Side-chain substitutions in an antibody Fv modelled against a DivIVA domain-containing protein

The target was a DivIVA domain-containing protein from Acrocarpospora macrocephala.

Target sequence: MGAKLFDVVLRGYSRHQVDALWARLEANEITSDELQEVALEVVMRGYDRHQVHAALLDEIKRLKERSEG

Starting Fv, with VH and VL each numbered sequentially: VH: QVQLQQPGAELVKPGASVKLSCKASGYIFDFPALHWVKQRPGRGLEWIGRIVPYFDLTAYNEKFKSKATLTVDKPSSTAYMALSSLTSADSAVYYCARFLTGGRGKRMYWGQGTTLTVSS VL: QAVVTQESALTTSPGETVTLTCRSSTGPVTIKYGANWVQEKPDHLFTGLIGGTLLRVPGVPARFSGSLIGDKAALTITGGQTEDEAIYFCALWYNNHLVFGGGTKLTVL

Predicted structure:
């Protein structure tokens, strides 16, 4: 997980799934449209959902602006 | 197990409005976008739009921007599509769906569809 | 106004390999279009087959595969079966909106 950090909480998004998603984001292997389709599972000791949602929204907007430019 | 439940049929008169429902279960009704698709006989499938429930983030096919409004009720995990100023051209089967666009282990889910009949 | 084009109909036989294609009016189809393939059987039974151009939906038989061939997205059925007789739609993403093709009616004789 490059420079992105999320807090681990009792019930949060699967760290494996979030880490894999960010690897695809960092490799430019996912579009804004694809990012809006992802489904993440809530598990014990996962990443804080609010933090992940905020980061996802930022990436959705960033990728949308790039594909429009 | 993910399910998208839709009423089977709606009968409405021209000029009226209708609000079609899609109740999601079996997953966190937060982030995956929920799509609405129109199917008319002989005309294939038309994408109406999508909504990301957590953000109320919508995108619409321009053809449907003045016809359709997508909303969600997060506590009940229910998506709604309101269709206004109904005409016979709006008679169709309407699906809610979750799509795959990428990623490992993802699933697609389609509702059974609501048959809307606009008739006098 | 992007148009997504598919063969209107194709005929194959049990055991044969058939390839359905999905062309964009805007140019070559690449991975960024996130091609989706959906099967429709009688009574409006929709089953997702392929997402993101290449990725088989879990539970879909291995005979279904997605690829890029030339300038088009493709769905290949290797060793087709009689139950594969259906209408197949592709859908392509165009930054914030999705466009369906007209569908291919596959007949298995």
């Amino acid at each position: 997980m490059g420079a992105k950090l999320f807090d681990v909480v009792l019930r949060g998004y699967s760290r494996h799934q979030v880490d894999a998603l960010w690897a695809r984001l960092e490799a430019n292997e996912i579009t804004s449209d694809e990012l809006q389709e992802v489904a993440l599972e809530v598990v014990m000791r996962g990443y804080d959902r609010h933090q992940v949602h905020a980061a996802l929204l930022d990436e959705i907007k960033r990728l949308k602006e790039r594909s429009e430019g | 197990q993910v399910q998208l439940q839709q009423p089977g049929a709606e009968l409405v008169k021209p000029g009226a409005s209708v609000k079609l429902s899609c109740k999601a279960s079996g997953y966190i009704f937060d982030f995956p976008a929920l799509h609405w698709v129109k199917q008319r006989p002989g005309r294939g499938l038309e994408w109406i739009g999508r909504i990301v429930p957590y953000f109320d983030l919508t995108a619409y096919n321009e053809k449907f921007k003045s016809k359709a409004t997508l909303t969600v009720d997060k506590p009940s995990s229910t998506a709604y599509m309101a269709l206004s100023s109904l005409t016979s051209a709006d008679s169709a089967v309407y699906y809610c769906a979750r799509f795959l666009t990428g990623g490992r282990g993802k699933r697609m889910y389609w509702g059974q569809g609501t048959t809307l009949t606009v008739s006098s | 106004q992007a148009v997504v084009t598919q063969e209107s109909a194709l005929t194959t036989s049990p055991g044969e390999t058939v390839t359905l294609t999905c062309r964009s009016s805007t140019g070559p189809v690449t991975i960024k279009y996130g091609a989706n393939w959906v099967q429709e059987k009688p009574d409006h039974l929709f089953t997702g087959l392929i997402g993101g151009t290449l990725l088989r939906v879990p539970g879909v038989p291995a005979r279904f595969s997605g690829s890029l061939i030339g300038d088009k997205a493709a769905l290949t059925i290797t060793g087709g079966q009689t139950e594969d007789e259906a209408i197949y739609f592709c859908a392509l993403w165009y930054n914030n909106h999705l466009v369906f093709g007209g569908g291919t009616k596959l007949t298995v004789l």

All structures and binding effects described here were computed, and none was measured.

The first round placed methionine at VH Phe55, which lay against target His53 and Leu57, and histidine at VH Thr101, which touched target Glu34 and Glu37. The variant's predicted affinity decreased, and the starting design remained the current lead. His101 added a contact with target Asp33, and VL Trp93 reached Glu37, but Met55 kept only Leu57. The loss of aromatic packing on His53 may have outweighed these gains.

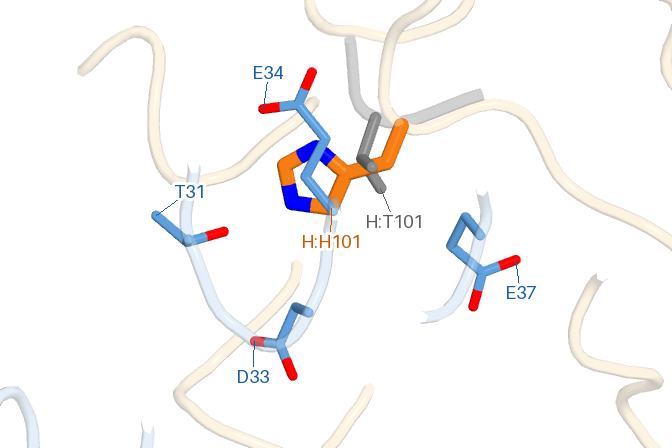
Histidine (orange) in place of VH Thr101 (gray), with target Asp33, Glu34 and Glu37 in blue. Here and below, any dashes link polar atoms that lie close in one sampled model; a bond that most other predictions lack is treated as absent in the text.

The second round put serine in place of VH Pro32, which rested on target Ala39, and lysine in place of VH Arg50, which formed a salt bridge with target Asp33 and a hydrogen bond with Gln36. In silico, affinity declined relative to the current lead. No reliable binding pose emerged. Serine may have loosened the loop, and lysine is less able than arginine to engage two partners at once.

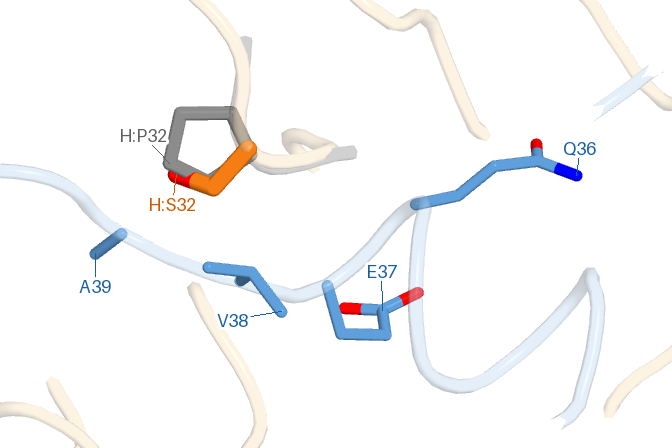
Serine in place of VH Pro32, with target Gln36 to Ala39.

Threonine next replaced VH Asp30, which paired with target Arg49 and touched His53. Lysine replaced VL Asn95, which hydrogen-bonded to target Ser67 and, through its own backbone, to Asp33. Once these substitutions were made, the modelled interaction was severely undermined. The complex was uncertain, but removal of the salt bridge to Arg49 was a plausible contributor.

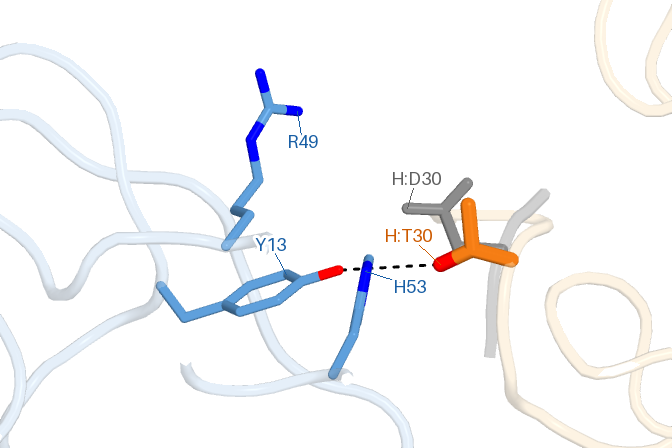
Threonine in place of VH Asp30, with target Tyr13, Arg49 and His53.

The fourth round combined alanine in place of VH Thr101, beside target Glu34 and Glu37, with serine in place of VL Asn95, the partner of target Asp33 and Ser67. In this variant, the predicted interaction was weakened. Its contacts could not be assigned, although either shorter side chain might have fallen out of reach of its partners.

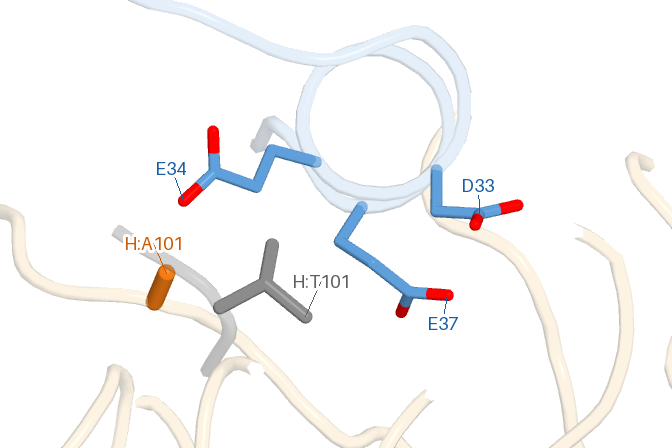
Alanine in place of VH Thr101, with target Asp33, Glu34 and Glu37.

Aspartate was then tried at VL Asn95, together with proline in place of VH Phe55, the ring covering target His53 and Leu57. Computed affinity decreased, and the Fv could not be placed with confidence. Proline probably sacrificed the aromatic packing, while aspartate may have been repelled by target Asp33.

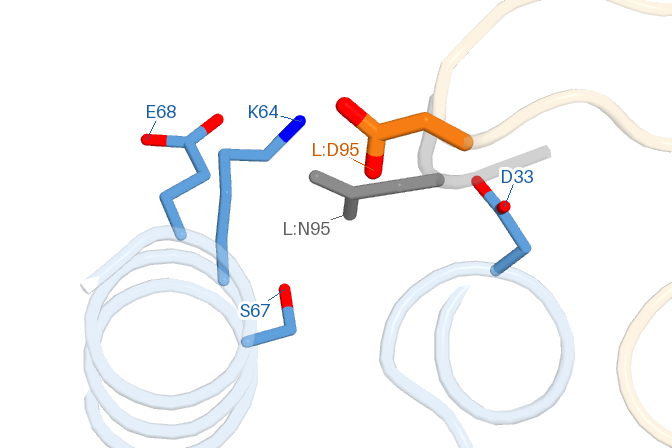
Aspartate in place of VL Asn95, with target Asp33, Lys64, Ser67 and Glu68.

The sixth round introduced tryptophan at VH Lys106, which had no persistent target contact, and arginine at VL Trp93, which leaned on target Asp33. In silico, affinity was on par with the current lead, which was retained. Trp106 made no stable contact either, whereas Arg93 exchanged the Asp33 contact for a salt bridge with target Glu37. VH Thr101 gained backbone hydrogen bonds to target Glu37 and Ala39, and VH Leu100 met Ala39, but VH Asp30 lost touch with target His53. Gains and losses apparently cancelled.

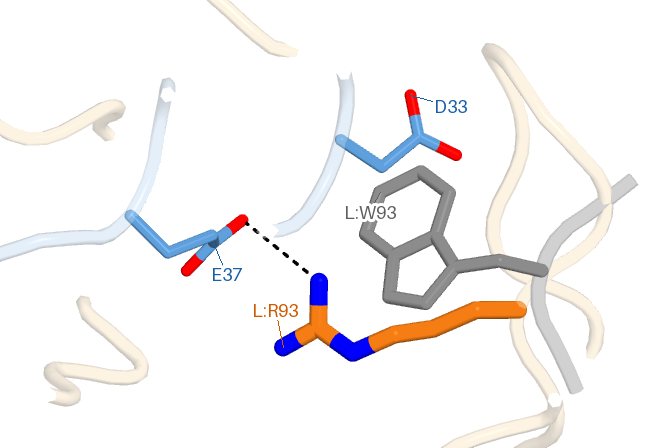
Arginine in place of VL Trp93, with target Asp33 and Glu37.

Arginine in place of VL Trp93 was next paired with asparagine in place of VH Val52, which packed against target Gln36. With both substitutions made, the predicted interaction was undermined, and no dependable pose was found. Since the arginine had been tolerated in another pairing, the polar replacement of valine was the likelier cause.

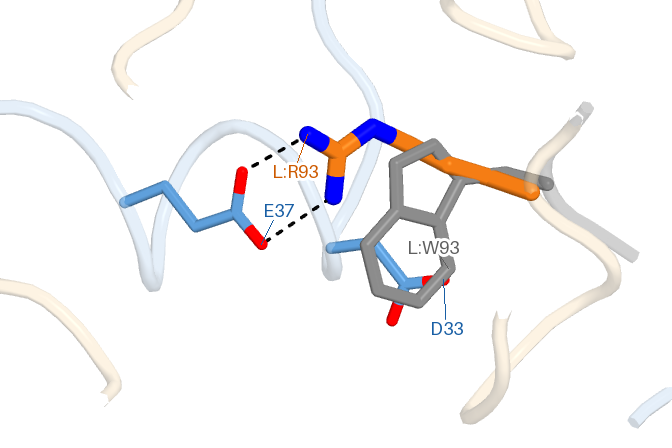
VL Trp93 changed to arginine, beside target Asp33 and Glu37.

The eighth round put tryptophan in place of VL Tyr94, which only grazed target Asp33, and arginine in place of VL Asn95, which bonded to Asp33 and Ser67. The modelled interaction was weakened, and its geometry was uncertain. Two larger neighbouring residues may have disturbed the loop backbone that held Asp33.

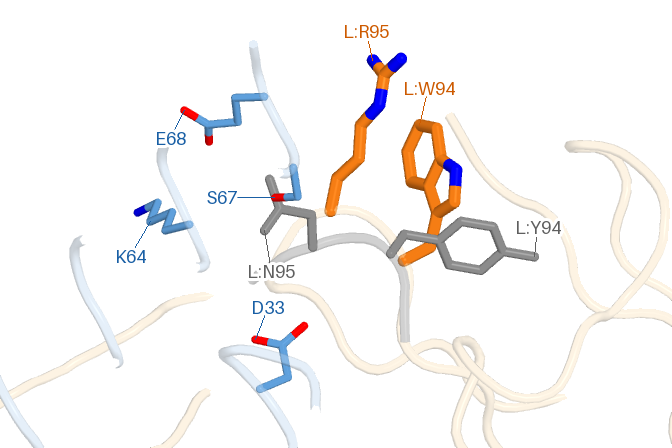
Tryptophan at VL Tyr94 and arginine at VL Asn95, with target Asp33, Lys64, Ser67 and Glu68.

Threonine then replaced VH Ala33, whose backbone hydrogen-bonded to that of target Gln36, and arginine replaced VL His97, in marginal contact with target Asp33. Predicted affinity decreased sharply. There was no trustworthy pose to inspect, but a branched side chain could have hindered the close approach that the backbone bond required.

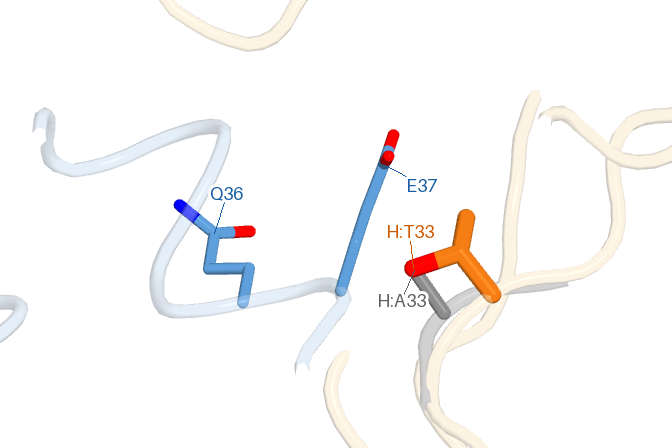
Threonine in place of VH Ala33, with target Gln36 and Glu37.

The tenth round placed asparagine at VH Pro32, against target Ala39, and aspartate at VL Asn96, whose backbone bonded to target Asp33. In silico, affinity fell far below that of the current lead. The binding mode was unresolved; lost proline rigidity and repulsion between the aspartates were both possible causes.

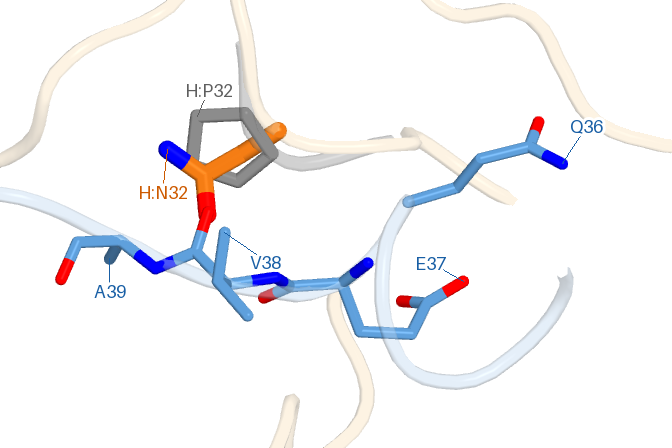
Asparagine in place of VH Pro32, overlaid on the current lead's pose, with target Gln36 to Ala39.

Tryptophan was next tried at VH Pro32, with tyrosine in place of VH His35, which touched and hydrogen-bonded to target Glu37. Once these were introduced, the computed interaction was greatly undermined, with no credible arrangement of the complex. The larger rings may have crowded the target segment from Glu37 to Ala39, besides displacing a proline that probably shaped the loop.

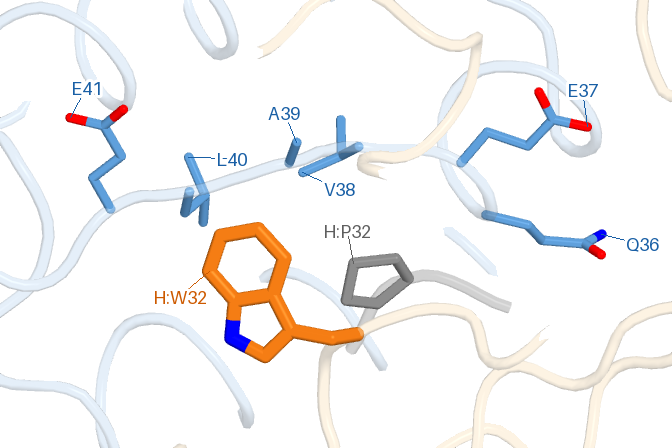
Tryptophan in place of VH Pro32, with target Gln36 to Glu41.

The twelfth round put tryptophan in place of VH Leu57, which brushed target Gln36 and Ile60, and threonine in place of VH Phe99, which brushed target Glu37. The predicted interaction was much weakened, and the pose was indeterminate. Such slight original contacts did not explain so large an effect.

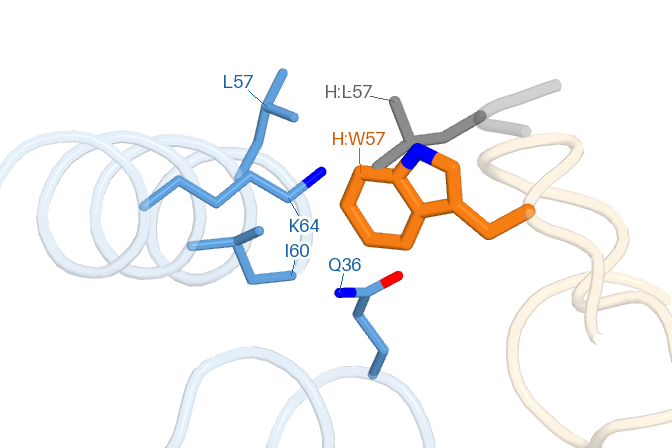
Tryptophan in place of VH Leu57, with target Gln36, Leu57, Ile60 and Lys64.

Histidine at VH Pro32, the neighbour of target Ala39, was then combined with arginine at VL Trp93, the neighbour of target Asp33. Modelled affinity decreased steeply, again without a reliable structure. Every replacement of Pro32 had accompanied a loss, suggesting that its compact, rigid ring mattered, although it was never changed alone.

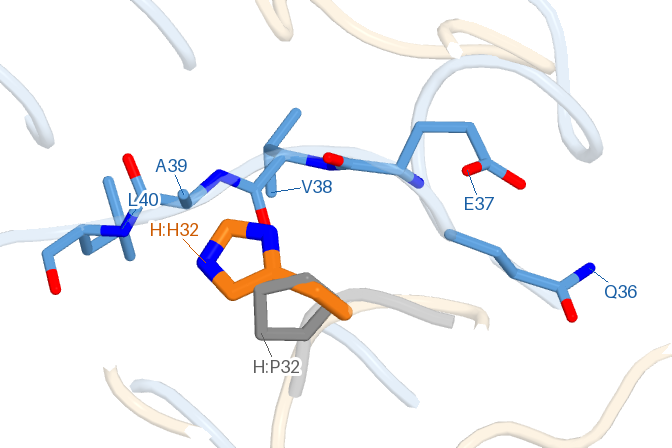
Histidine in place of VH Pro32, overlaid on the current lead's pose, with target Gln36 to Leu40.

The fourteenth round put tyrosine in place of VH Phe31, which sat among target Leu35, Gln36, Val38, Leu56 and Ile60, and alanine in place of VH Thr101, beside target Glu34 and Glu37. In silico, affinity improved, and this variant became the current lead. Tyr31 kept most of the packing, exchanged Val38 for His53 and hydrogen-bonded to the backbone of Leu35, while Ala101 touched only Glu37. The hydroxyl plausibly satisfied a polar backbone group within a largely hydrophobic site. Alanine had also appeared in the weaker fourth-round variant, but neither substitution was isolated.

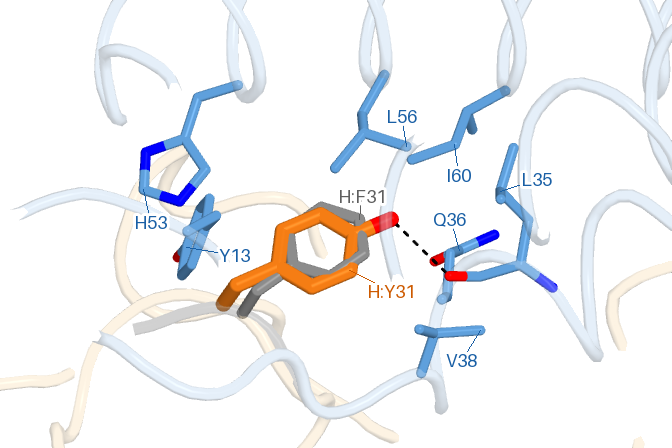
Tyrosine in place of VH Phe31, with target Leu35, Gln36, Val38, His53, Leu56 and Ile60.

On this background, lysine replaced VH Tyr54, which hydrogen-bonded to target His50 and lay against His53, and histidine replaced VH Leu57, now resting on target Ile60. With these substitutions, the predicted interaction was severely undermined. New contacts could not be established, but this face of the target helix probably suited aromatic and aliphatic partners better than the more polar replacements.

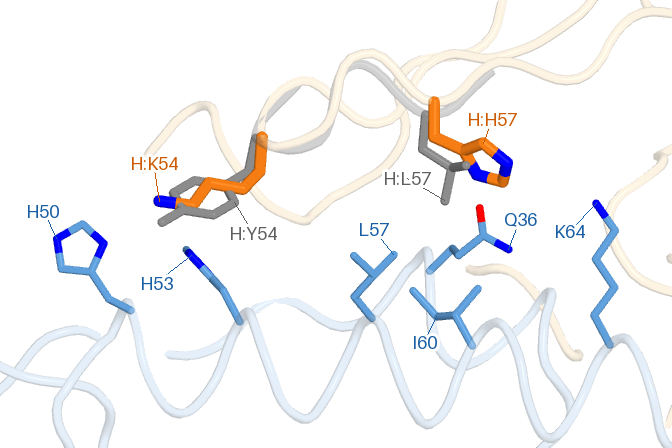
Lysine at VH Tyr54 and histidine at VH Leu57, overlaid on the current lead's pose, with target His50, His53, Leu57 and Ile60.

The sixteenth round placed glutamate at VH Ile28, which touched target Val42 and Arg49, and arginine at VH Ala101, which touched target Glu37. The modelled interaction was greatly weakened. Glu28 formed a salt bridge with Arg49, but VH Asp30 lost its own, and Arg101 met target Glu34 and Glu37 without forming one. Although VH Pro32 and Phe55 gained contacts, VH Tyr31 lost target His53 and Ile60. The seemingly complementary charges thus appeared to trade one ion pair for another while unsettling the tyrosine.

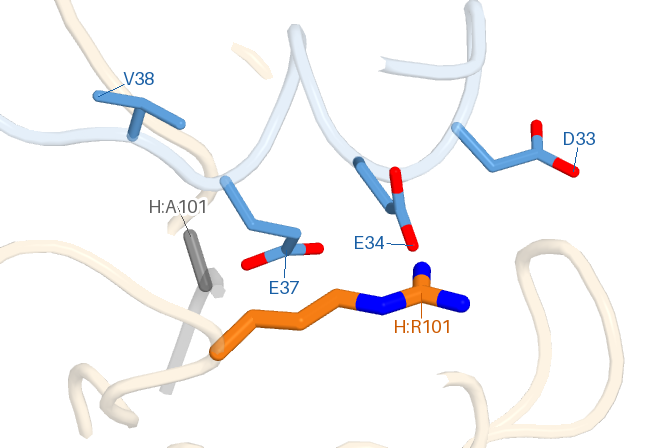
Arginine in place of VH Ala101, with target Asp33, Glu34, Glu37 and Val38.

Arginine next replaced VL Lys32, which skimmed target Thr31, and serine replaced VL Gly34, which had no consistent target contact. Predicted affinity increased, and both substitutions joined the current lead. Arg32 packed against Thr31 and hydrogen-bonded to the backbone of target Asn28, while Ser34 touched and hydrogen-bonded to target Glu34. VL Asn95 shifted its hydrogen bond from target Ser67 to the backbone of Lys64, staying in contact with Ser67. The pair probably helped by adding polar contacts from a previously little-used loop.

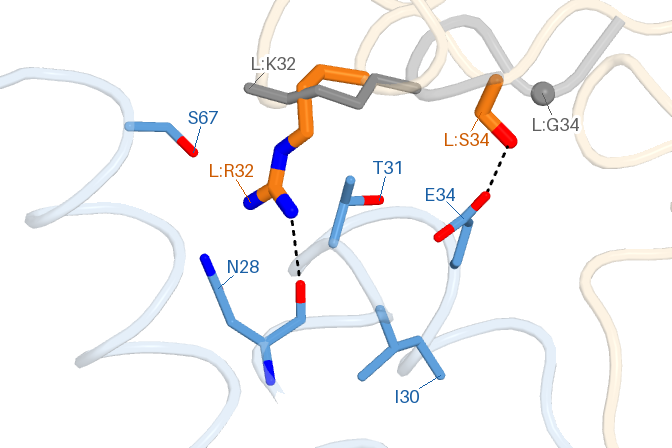
Arginine at VL Lys32 and serine at VL Gly34, with target Asn28, Thr31 and Glu34.

The eighteenth round put threonine in place of VH Gly105 and tryptophan in place of VL Leu98, neither of which steadily touched the target. In silico, affinity declined drastically relative to the current lead, and no convincing pose was obtained. Direct contacts offered no explanation, although the added bulk might have altered loop shape or the packing of VH against VL.

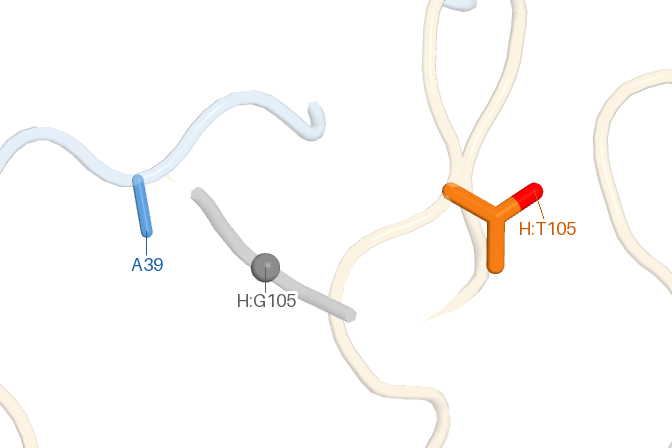
Threonine in place of VH Gly105, overlaid on the current lead's pose, with target Ala39.

The best design overall came from the seventeenth round. It carried VH Tyr31 and Ala101 with VL Arg32 and Ser34, and was predicted to bind far better than the starting Fv, through a confidently modelled interface.

Final sequence: VH: QVQLQQPGAELVKPGASVKLSCKASGYIFDYPALHWVKQRPGRGLEWIGRIVPYFDLTAYNEKFKSKATLTVDKPSSTAYMALSSLTSADSAVYYCARFLAGGRGKRMYWGQGTTLTVSS VL: QAVVTQESALTTSPGETVTLTCRSSTGPVTIRYSANWVQEKPDHLFTGLIGGTLLRVPGVPARFSGSLIGDKAALTITGGQTEDEAIYFCALWYNNHLVFGGGTKLTVL

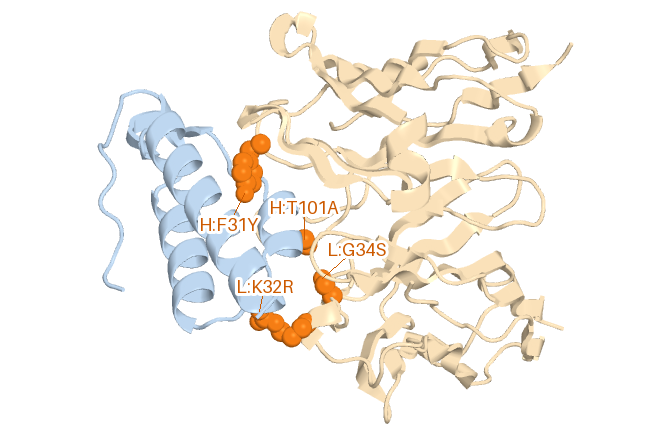
The final complex, with the target pale blue, the Fv pale orange and the substituted side chains as orange spheres.

Taken together, the predictions favored an aromatic residue at VH 31 among target Leu35, Val38, Leu56 and Ile60, with tyrosine adding a backbone hydrogen bond and a small alanine accompanying it at VH 101. Around it, they favored keeping acidic VH Asp30 for target Arg49, hydrophobic VH Ile28 for Val42, compact VH Pro32 and Ala33 along Gln36 to Ala39, and aromatic VH Tyr54 and Phe55 over His50, His53 and Leu57. The target's acidic patch was best served by specific hydrogen-bond donors: VH Arg50 and the backbone of VL Asn95 and Asn96 for Asp33, VL Ser34 for Glu34, and VH His35 for Glu37, with VL Arg32 reaching the nearby Asn28 backbone. Because substitutions came in pairs, these individual preferences remained inferences. With that reservation, the predictions argued against replacing VH Pro32 or VL Asn95, adding charges that compete with an existing salt bridge, and assuming that a position with little target contact has room for a bulkier side chain.